# Side-chain replacements in a minibinder against an Actinomycetes cyclic nucleotide-binding domain-containing protein

The target was a cyclic nucleotide-binding domain-containing protein from Actinomycetes.

Target sequence: MGHGYGLLAGQPFVAGMTDWQLDWLSRHARRAVFPAGARLFVEGAPADRFWLVDRGMLEVDADLPGRGRVVIETLGPGTVLGWSWFFPPYRWNFGAVARQTTYAVELDGPGVRELCQRDPLLGFELTHRLLRVVVDRLQVTRHRLHAAIPEPSPEPPPEPPPEPSPDPPS

Starting binder sequence: FLEKYNKTKEQVDAKEGSTPSEAGKVVLSFFGAAYKKNPDAYLERYLESLDMLQYLLDENVDITKLG

Structure prediction before any mutation:
Amino acid sequence: MGHGYGLLAGQPFVAGMTDWQLDWLSRHARRAVFPAGARLFVEGAPADRFWLVDRGMLEVDADLPGRGRVVIETLGPGTVLGWSWFFPPYRWNFGAVARQTTYAVELDGPGVRELCQRDPLLGFELTHRLLRVVVDRLQVTRHRLHAAIPEPSPEPPPEPPPEPSPDPPS
Amino acid sequence: FLEKYNKTKEQVDAKEGSTPSEAGKVVLSFFGAAYKKNPDAYLERYLESLDMLQYLLDENVDITKLG
Repeated sequence: MGHGYGLLAGQPFVAGMTDWQLDWLSRHARRAVFPAGARLFVEGAPADRFWLVDRGMLEVDADLPGRGRVVIETLGPGTVLGWSWFFPPYRWNFGAVARQTTYAVELDGPGVRELCQRDPLLGFELTHRLLRVVVDRLQVTRHRLHAAIPEPSPEPPPEPPPEPSPDPPS
Repeated sequence: FLEKYNKTKEQVDAKEGSTPSEAGKVVLSFFGAAYKKNPDAYLERYLESLDMLQYLLDENVDITKLG
């Protein structure tokens, strides 16, 4: 039994996963703590892990020539930091820093990738959940752009909305 | 499933050499492998997953760059 099983419980990213899936995934999980100001990674570095935020706040950033550091996004409890570990060339496209002391579950990227190759259903579940995160963030961005213009009618397409399963609304 | 899968794969292949195409290939390999192992148990989730990938391809979104 992995030490990380309890660490994964309650994380929205793994909600609805089977006990077997959580057990295997937990073997690659550990606690991580980042003091305020700590740099988790820099743009371009090898992406070999990811985090599920328990408490605190992280900033996703990029360093622009002549402008300095720009914050792209902030990530609070219940969010996922990083998916570049899953896709070649496995390098971060942004950096990350703790805005305040942050407690997270850290997962080993190569180990989880190996699990996904051995267990196609786990690989599917992780891929499905990563896609949902991406689509949700993209939909929020589109909503922000459209909020400046009254929209009298269209609902989102009737395609299954974010699964209404046990995911709590915020 | 297979019809939709193959349609999405054609779009991924049409973007060959781009970062969205490489991410799409990884995603499709996992969907295909899971379907082969258990084609009926999660059919609606497989279809939902293909719809999400299709949406991202239509928007030219690079999954790796959304953080």

All structures and effects on binding were computed, and none was measured experimentally.

## E48M

Carrying E48M, the binder was predicted to attach about as firmly as the starting sequence, which remained the baseline. In helix 3 of the binder, E48 lay against target H128 and formed a salt bridge with target R132. Methionine kept the histidine contact but gave up the charge pair, suggesting that a flexible, uncharged side chain could serve equally well.

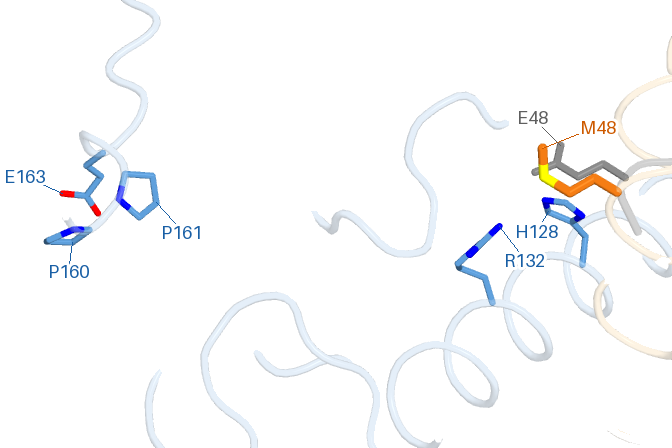
E48M near target H128 and R132, with the old side chain in gray, the new one in orange and target residues in blue. Throughout, dashed lines are the polar contacts of just the one model drawn; the text counts only contacts that most of the models share.

## Y46F

Under Y46F, predicted affinity held roughly steady, and the baseline was retained. Either ring at this helix 3 position rested against target F124, although binder S49 lost its contact with F124 in the variant. The tyrosine hydroxyl appeared to contribute little.

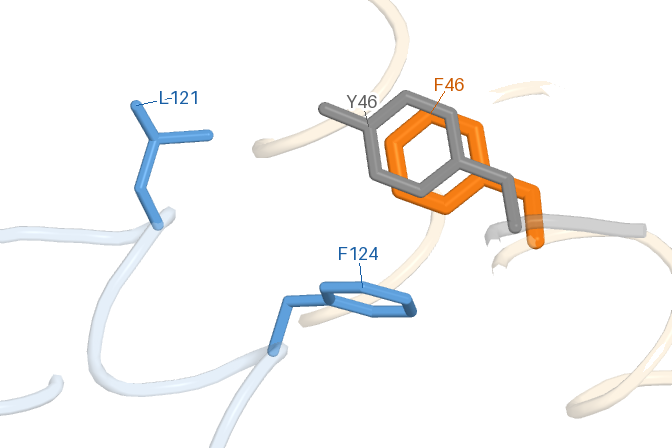
Y46F beside target L121 and F124.

## I63L

Compared with the baseline, I63L produced about equivalent modelled binding and was not carried forward. In the binder's C-terminal loop, I63 touched target F87 and made a backbone hydrogen bond to target W83. Leucine preserved both interactions and also reached target L131 and V134, but this wider hydrophobic contact brought no evident benefit.

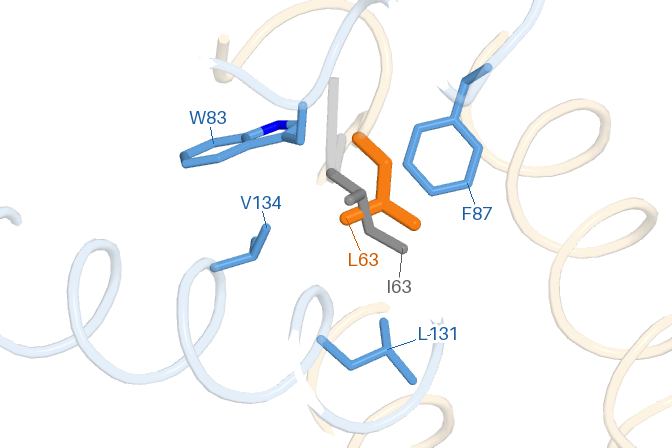
I63L among target W83, F87, L131 and V134.

## A23Q and I63Y

If tested, the design combining A23Q and I63Y was expected to come out ahead of the baseline, and it became the new baseline. In helix 2, Q23 met target F87, as alanine had. Y63 retained the backbone bond to target W83 and the contact with F87, and extended to V134.

The neighbouring loop residues also adjusted: binder T64 gained a contact with target S84 and a further hydrogen bond to target N93, while binder L66 exchanged its contact with target W83 for one with L138. This design alone could not assign the gain to either replacement.

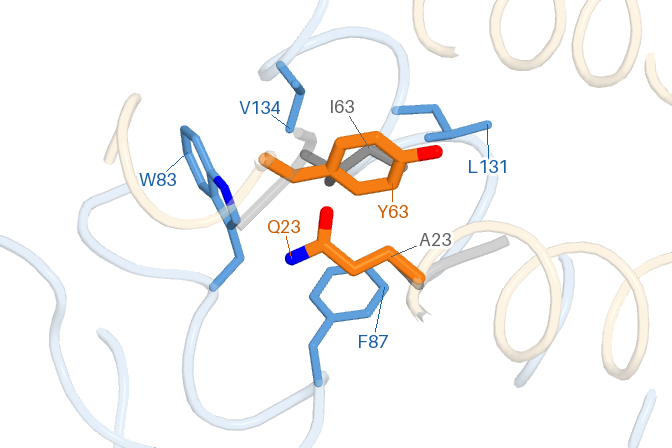
A23Q and I63Y with target W83, F87, L131 and V134.

## Q23Y

With Q23Y, the binder was predicted to attach far less firmly, so glutamine was kept. Tyrosine maintained the contact with target F87 and additionally touched and hydrogen-bonded to target W83. However, binder Y63 lost its backbone bond to W83 and its contacts with target F87 and V134. The bulky ring probably competed with the binder's own loop for the same patch, costing more than it added.

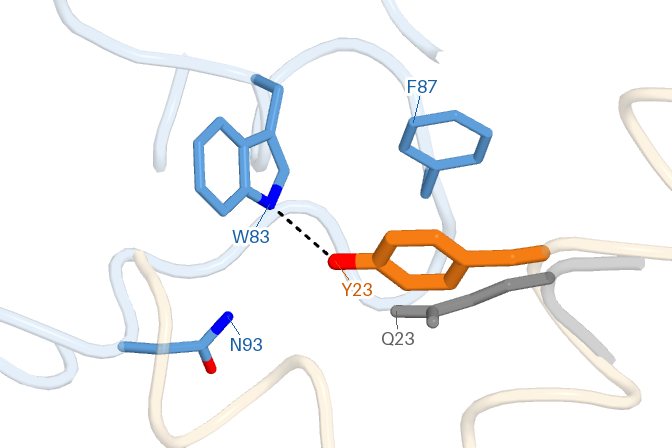
Q23Y near target W83, F87 and N93.

## E48F

Under E48F, computed affinity fell sharply, and the baseline stood. The variant could not be placed reliably on the target, leaving the fate of glutamate's contacts with target H128 and R132 unknown. Because methionine had been tolerated here, loss of the salt bridge was an unlikely explanation by itself. The bulk and rigidity of the ring were more plausible causes.

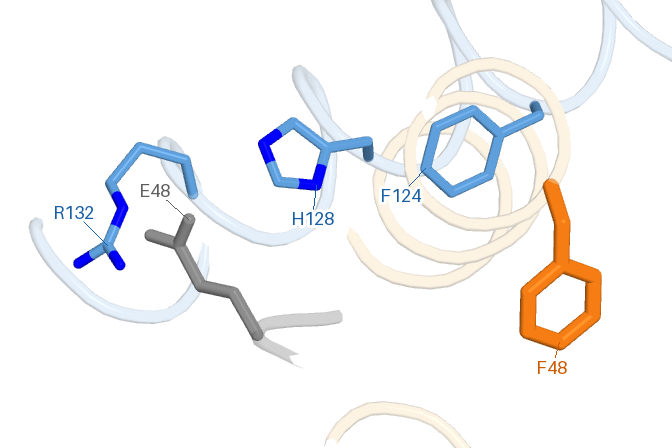
E48F superimposed on the baseline pose, with target F124, H128 and R132.

## A34Y and T64Y

Together, A34Y and T64Y produced much looser predicted binding than the baseline, and neither was retained. Binder A34 had faced target F124 from helix 2, while T64 in the loop had touched target S84 and F87 and hydrogen-bonded to N93. No dependable bound arrangement emerged for the variant. Either tyrosine might have crowded a site suited to a small residue, but their effects could not be separated.

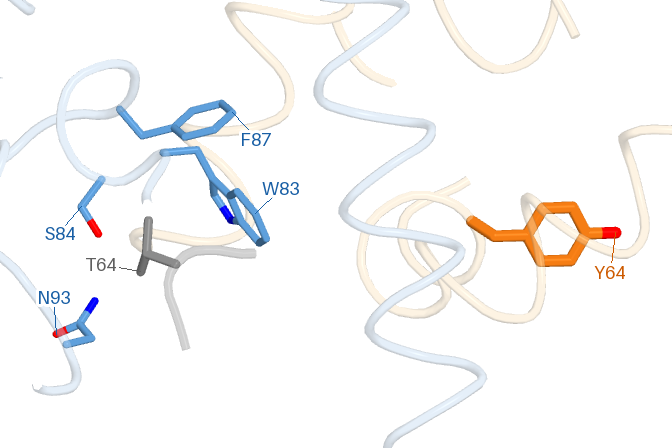
T64Y overlaid on the baseline pose, with target W83, S84, F87 and N93.

## L66F

The L66F design was expected to finish far behind the baseline if tested, and was set aside. Near the binder's C terminus, L66 had rested on target L138 and made a backbone hydrogen bond to target R137. The variant's position on the target was uncertain. A broad, flat ring may have been difficult to fit without moving the loop backbone.

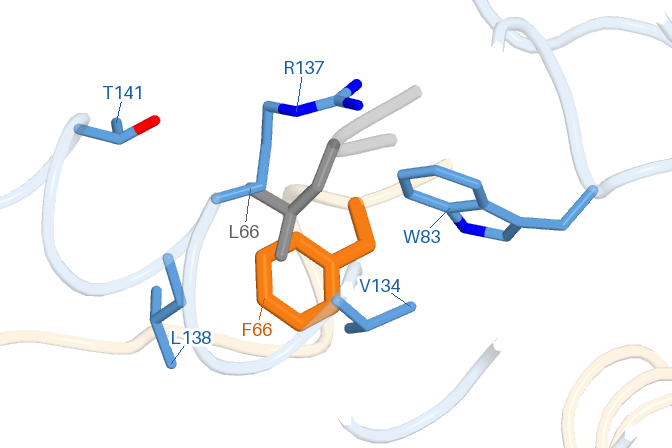
L66F placed on the baseline pose, among target W83, V134, R137 and L138.

## M52L

Carrying M52L, the binder was predicted to hold the target far less firmly, and methionine stayed. From helix 3, M52 had reached H128, L131, R132 and V135 along a target helix. The leucine variant gave no trustworthy contacts for comparison. Both residues are hydrophobic, so shape was the likelier factor: the shorter, branched leucine may have been unable to follow the surface as methionine did.

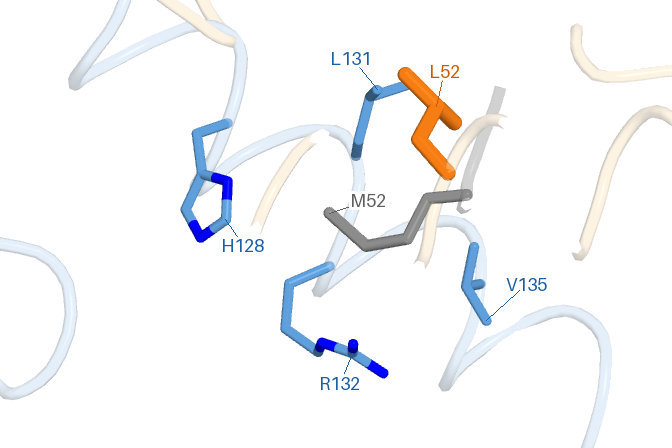
M52L superimposed on the baseline pose, with target H128, L131, R132 and V135.

## K37F

Under K37F, modelled affinity dropped steeply, leaving the baseline unchanged. K37 in binder helix 2 had leaned against target P120, and the variant had no well-defined binding position. Aromatic rings often pair well with proline, so this contact did not explain the loss.

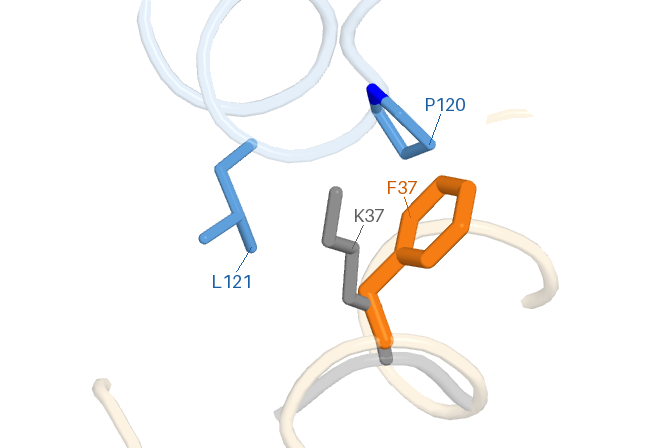
K37F overlaid on the baseline pose, beside target P120 and L121.

## L66Q

Relative to the baseline, L66Q gave much looser computed binding and was discarded. The variant could not be positioned with confidence, but a polar amide would be a poor substitute for leucine against target L138, and might also have unsettled the backbone bond to target R137. Taken with L66F, the result suggested that this loop position depended on both the size and the nonpolar character of leucine.

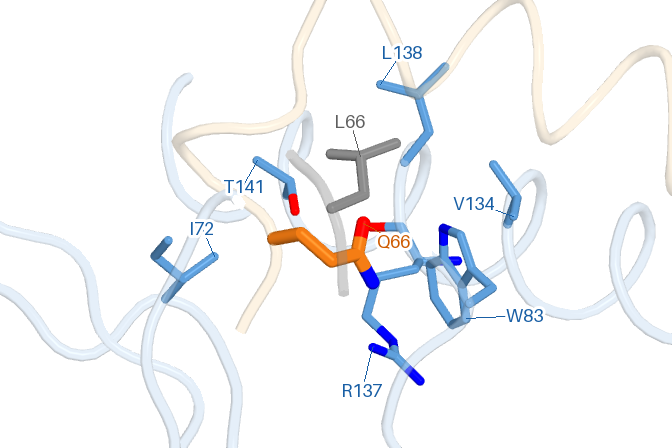
L66Q placed on the baseline pose, among target W83, V134, R137 and L138.

## F31I

If tested, F31I was expected to outperform the baseline, and it was carried forward with A23Q and I63Y. In binder helix 2, F31 had contacted target F124, T127 and L131, whereas isoleucine touched only F124. The contacts alone therefore did not account for the gain. One possibility was that the smaller side chain relieved crowding between the binder and target helices.

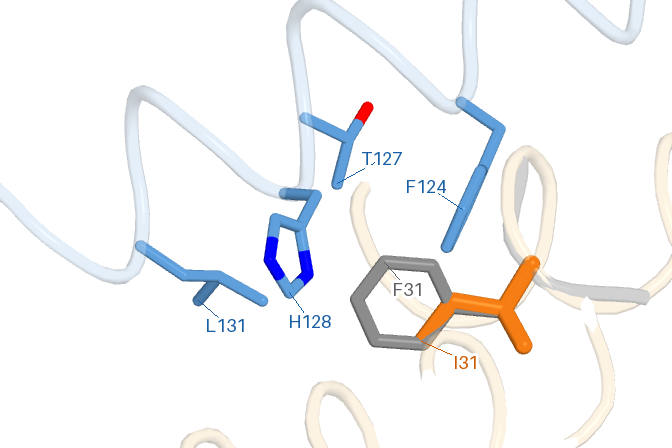
F31I facing target F124, T127, H128 and L131.

## Y63I

With Y63I, the binder was predicted to attach more firmly, and this return to the starting residue entered the baseline. Isoleucine kept the backbone bond to target W83 and the contacts with F87 and V134, and it also nestled against W83. Elsewhere, binder N38 lost its packing against target L121.

A compact aliphatic residue seemed to suit this hydrophobic patch better than tyrosine. The result also pointed to A23Q as the source of the earlier joint gain, although the comparison was made with F31I present.

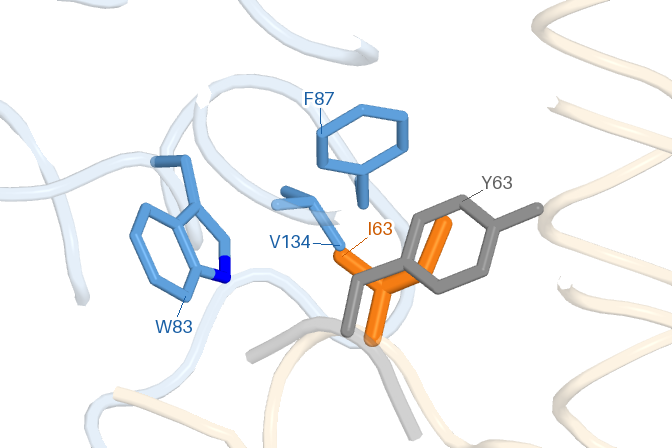
Y63I beside target W83, F87 and V134.

## F30Y

Under F30Y, predicted affinity stayed about level, and the baseline kept phenylalanine. Both rings at this helix 2 position contacted target F86, C116, Q117 and G123. The added hydroxyl formed no hydrogen bond with the target, consistent with the ring itself supplying the useful interaction.

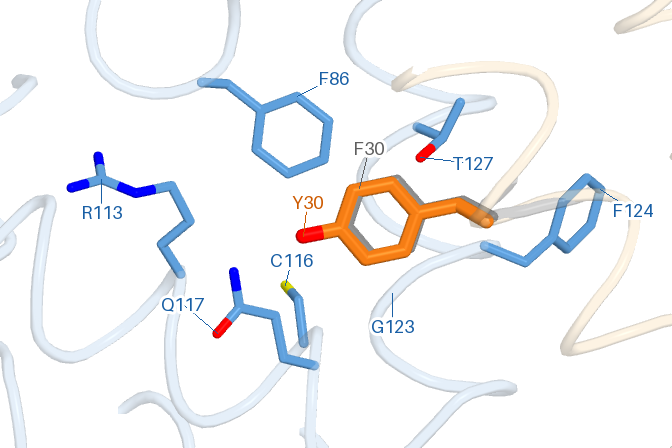
F30Y among target F86, C116, Q117 and G123.

## G67S

G67S produced modelled binding comparable to that of the baseline and was not adopted. The binder's terminal glycine had only grazed target W83, F94 and R137, whereas serine made a backbone hydrogen bond to R137. The binder also shifted, bringing its V26 against target F86 and F87 and its K37 against target L121. Meanwhile, binder E22 and Q23 left target P88, breaking the hydrogen bond from Q23 to that residue's backbone. These gains and losses may have cancelled.

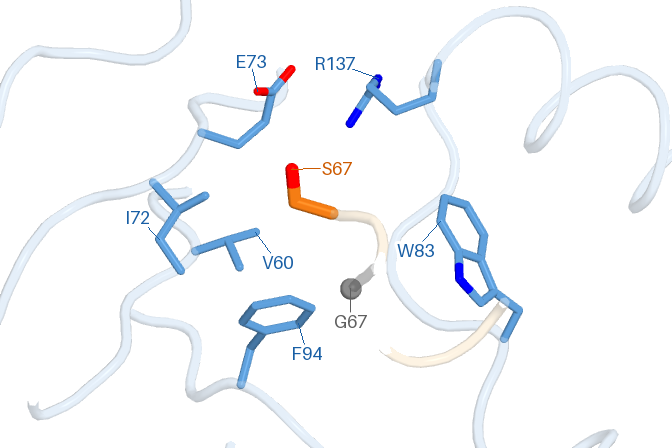
G67S near target W83, F94 and R137.

## N38G and K65N

The design with N38G and K65N was expected to trail far behind the baseline if tested, and neither replacement was kept. Both positions lay in binder loops, where N38 had only brushed target L121 and K65 had lain against target N93. No reliable complex was obtained. Glycine might have loosened the link between helices 2 and 3, or the shorter asparagine might have lost the N93 contact, but neither effect was isolated.

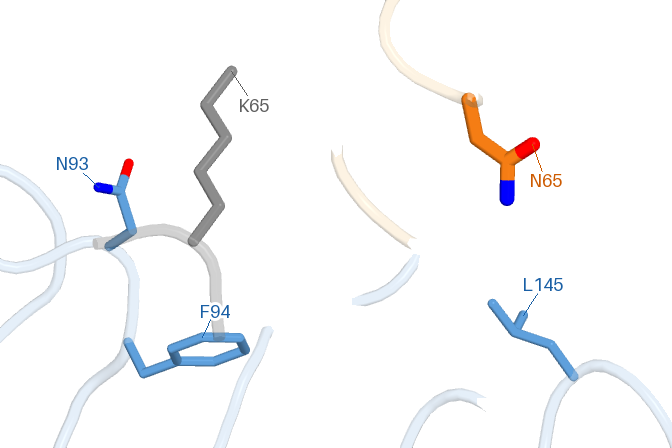
K65N overlaid on the baseline pose, with target N93, F94 and L145.

## A23Q with F31I

The best design overall differed from the start by A23Q and F31I. It was predicted to bind far more tightly than the starting binder, and its interface was modelled with confidence.

Final binder sequence: FLEKYNKTKEQVDAKEGSTPSEQGKVVLSFIGAAYKKNPDAYLERYLESLDMLQYLLDENVDITKLG

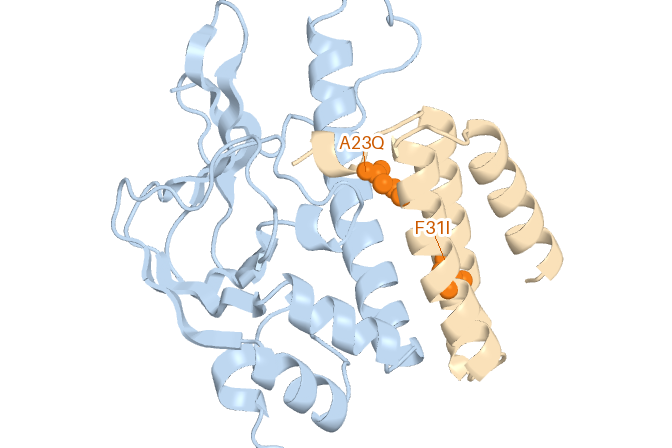
The whole final complex, with the target in pale blue, the binder in pale orange and the side chains from A23Q and F31I as orange spheres.

Taken together, the predictions favored a binder that covered the target's hydrophobic surface, including F87, F124, L131, V134, V135 and L138, with helices 2 and 3 and the C-terminal loop. On binder helix 2, they favored glutamine at position 23, which in the final complex touched target F87 and P88 and hydrogen-bonded to the P88 backbone. Isoleucine was preferred to phenylalanine at 31, while either phenylalanine or tyrosine served at 30. On helix 3, methionine was strongly preferred to leucine at 52, position 48 accepted the flexible glutamate or methionine, and position 46 accepted tyrosine or phenylalanine.

In the binder's loop, the predictions favored an aliphatic residue at 63 and leucine at 66, with backbone hydrogen bonds from positions 63, 64 and 66 to target W83, N93 and R137, respectively. They argued against introducing aromatic rings at binder positions 23, 37, 48 or 66, against glutamine at 66, and against the pairs A34Y with T64Y and N38G with K65N. Across the series, the fit of a side chain appeared to matter more to predicted binding than how many target residues it touched.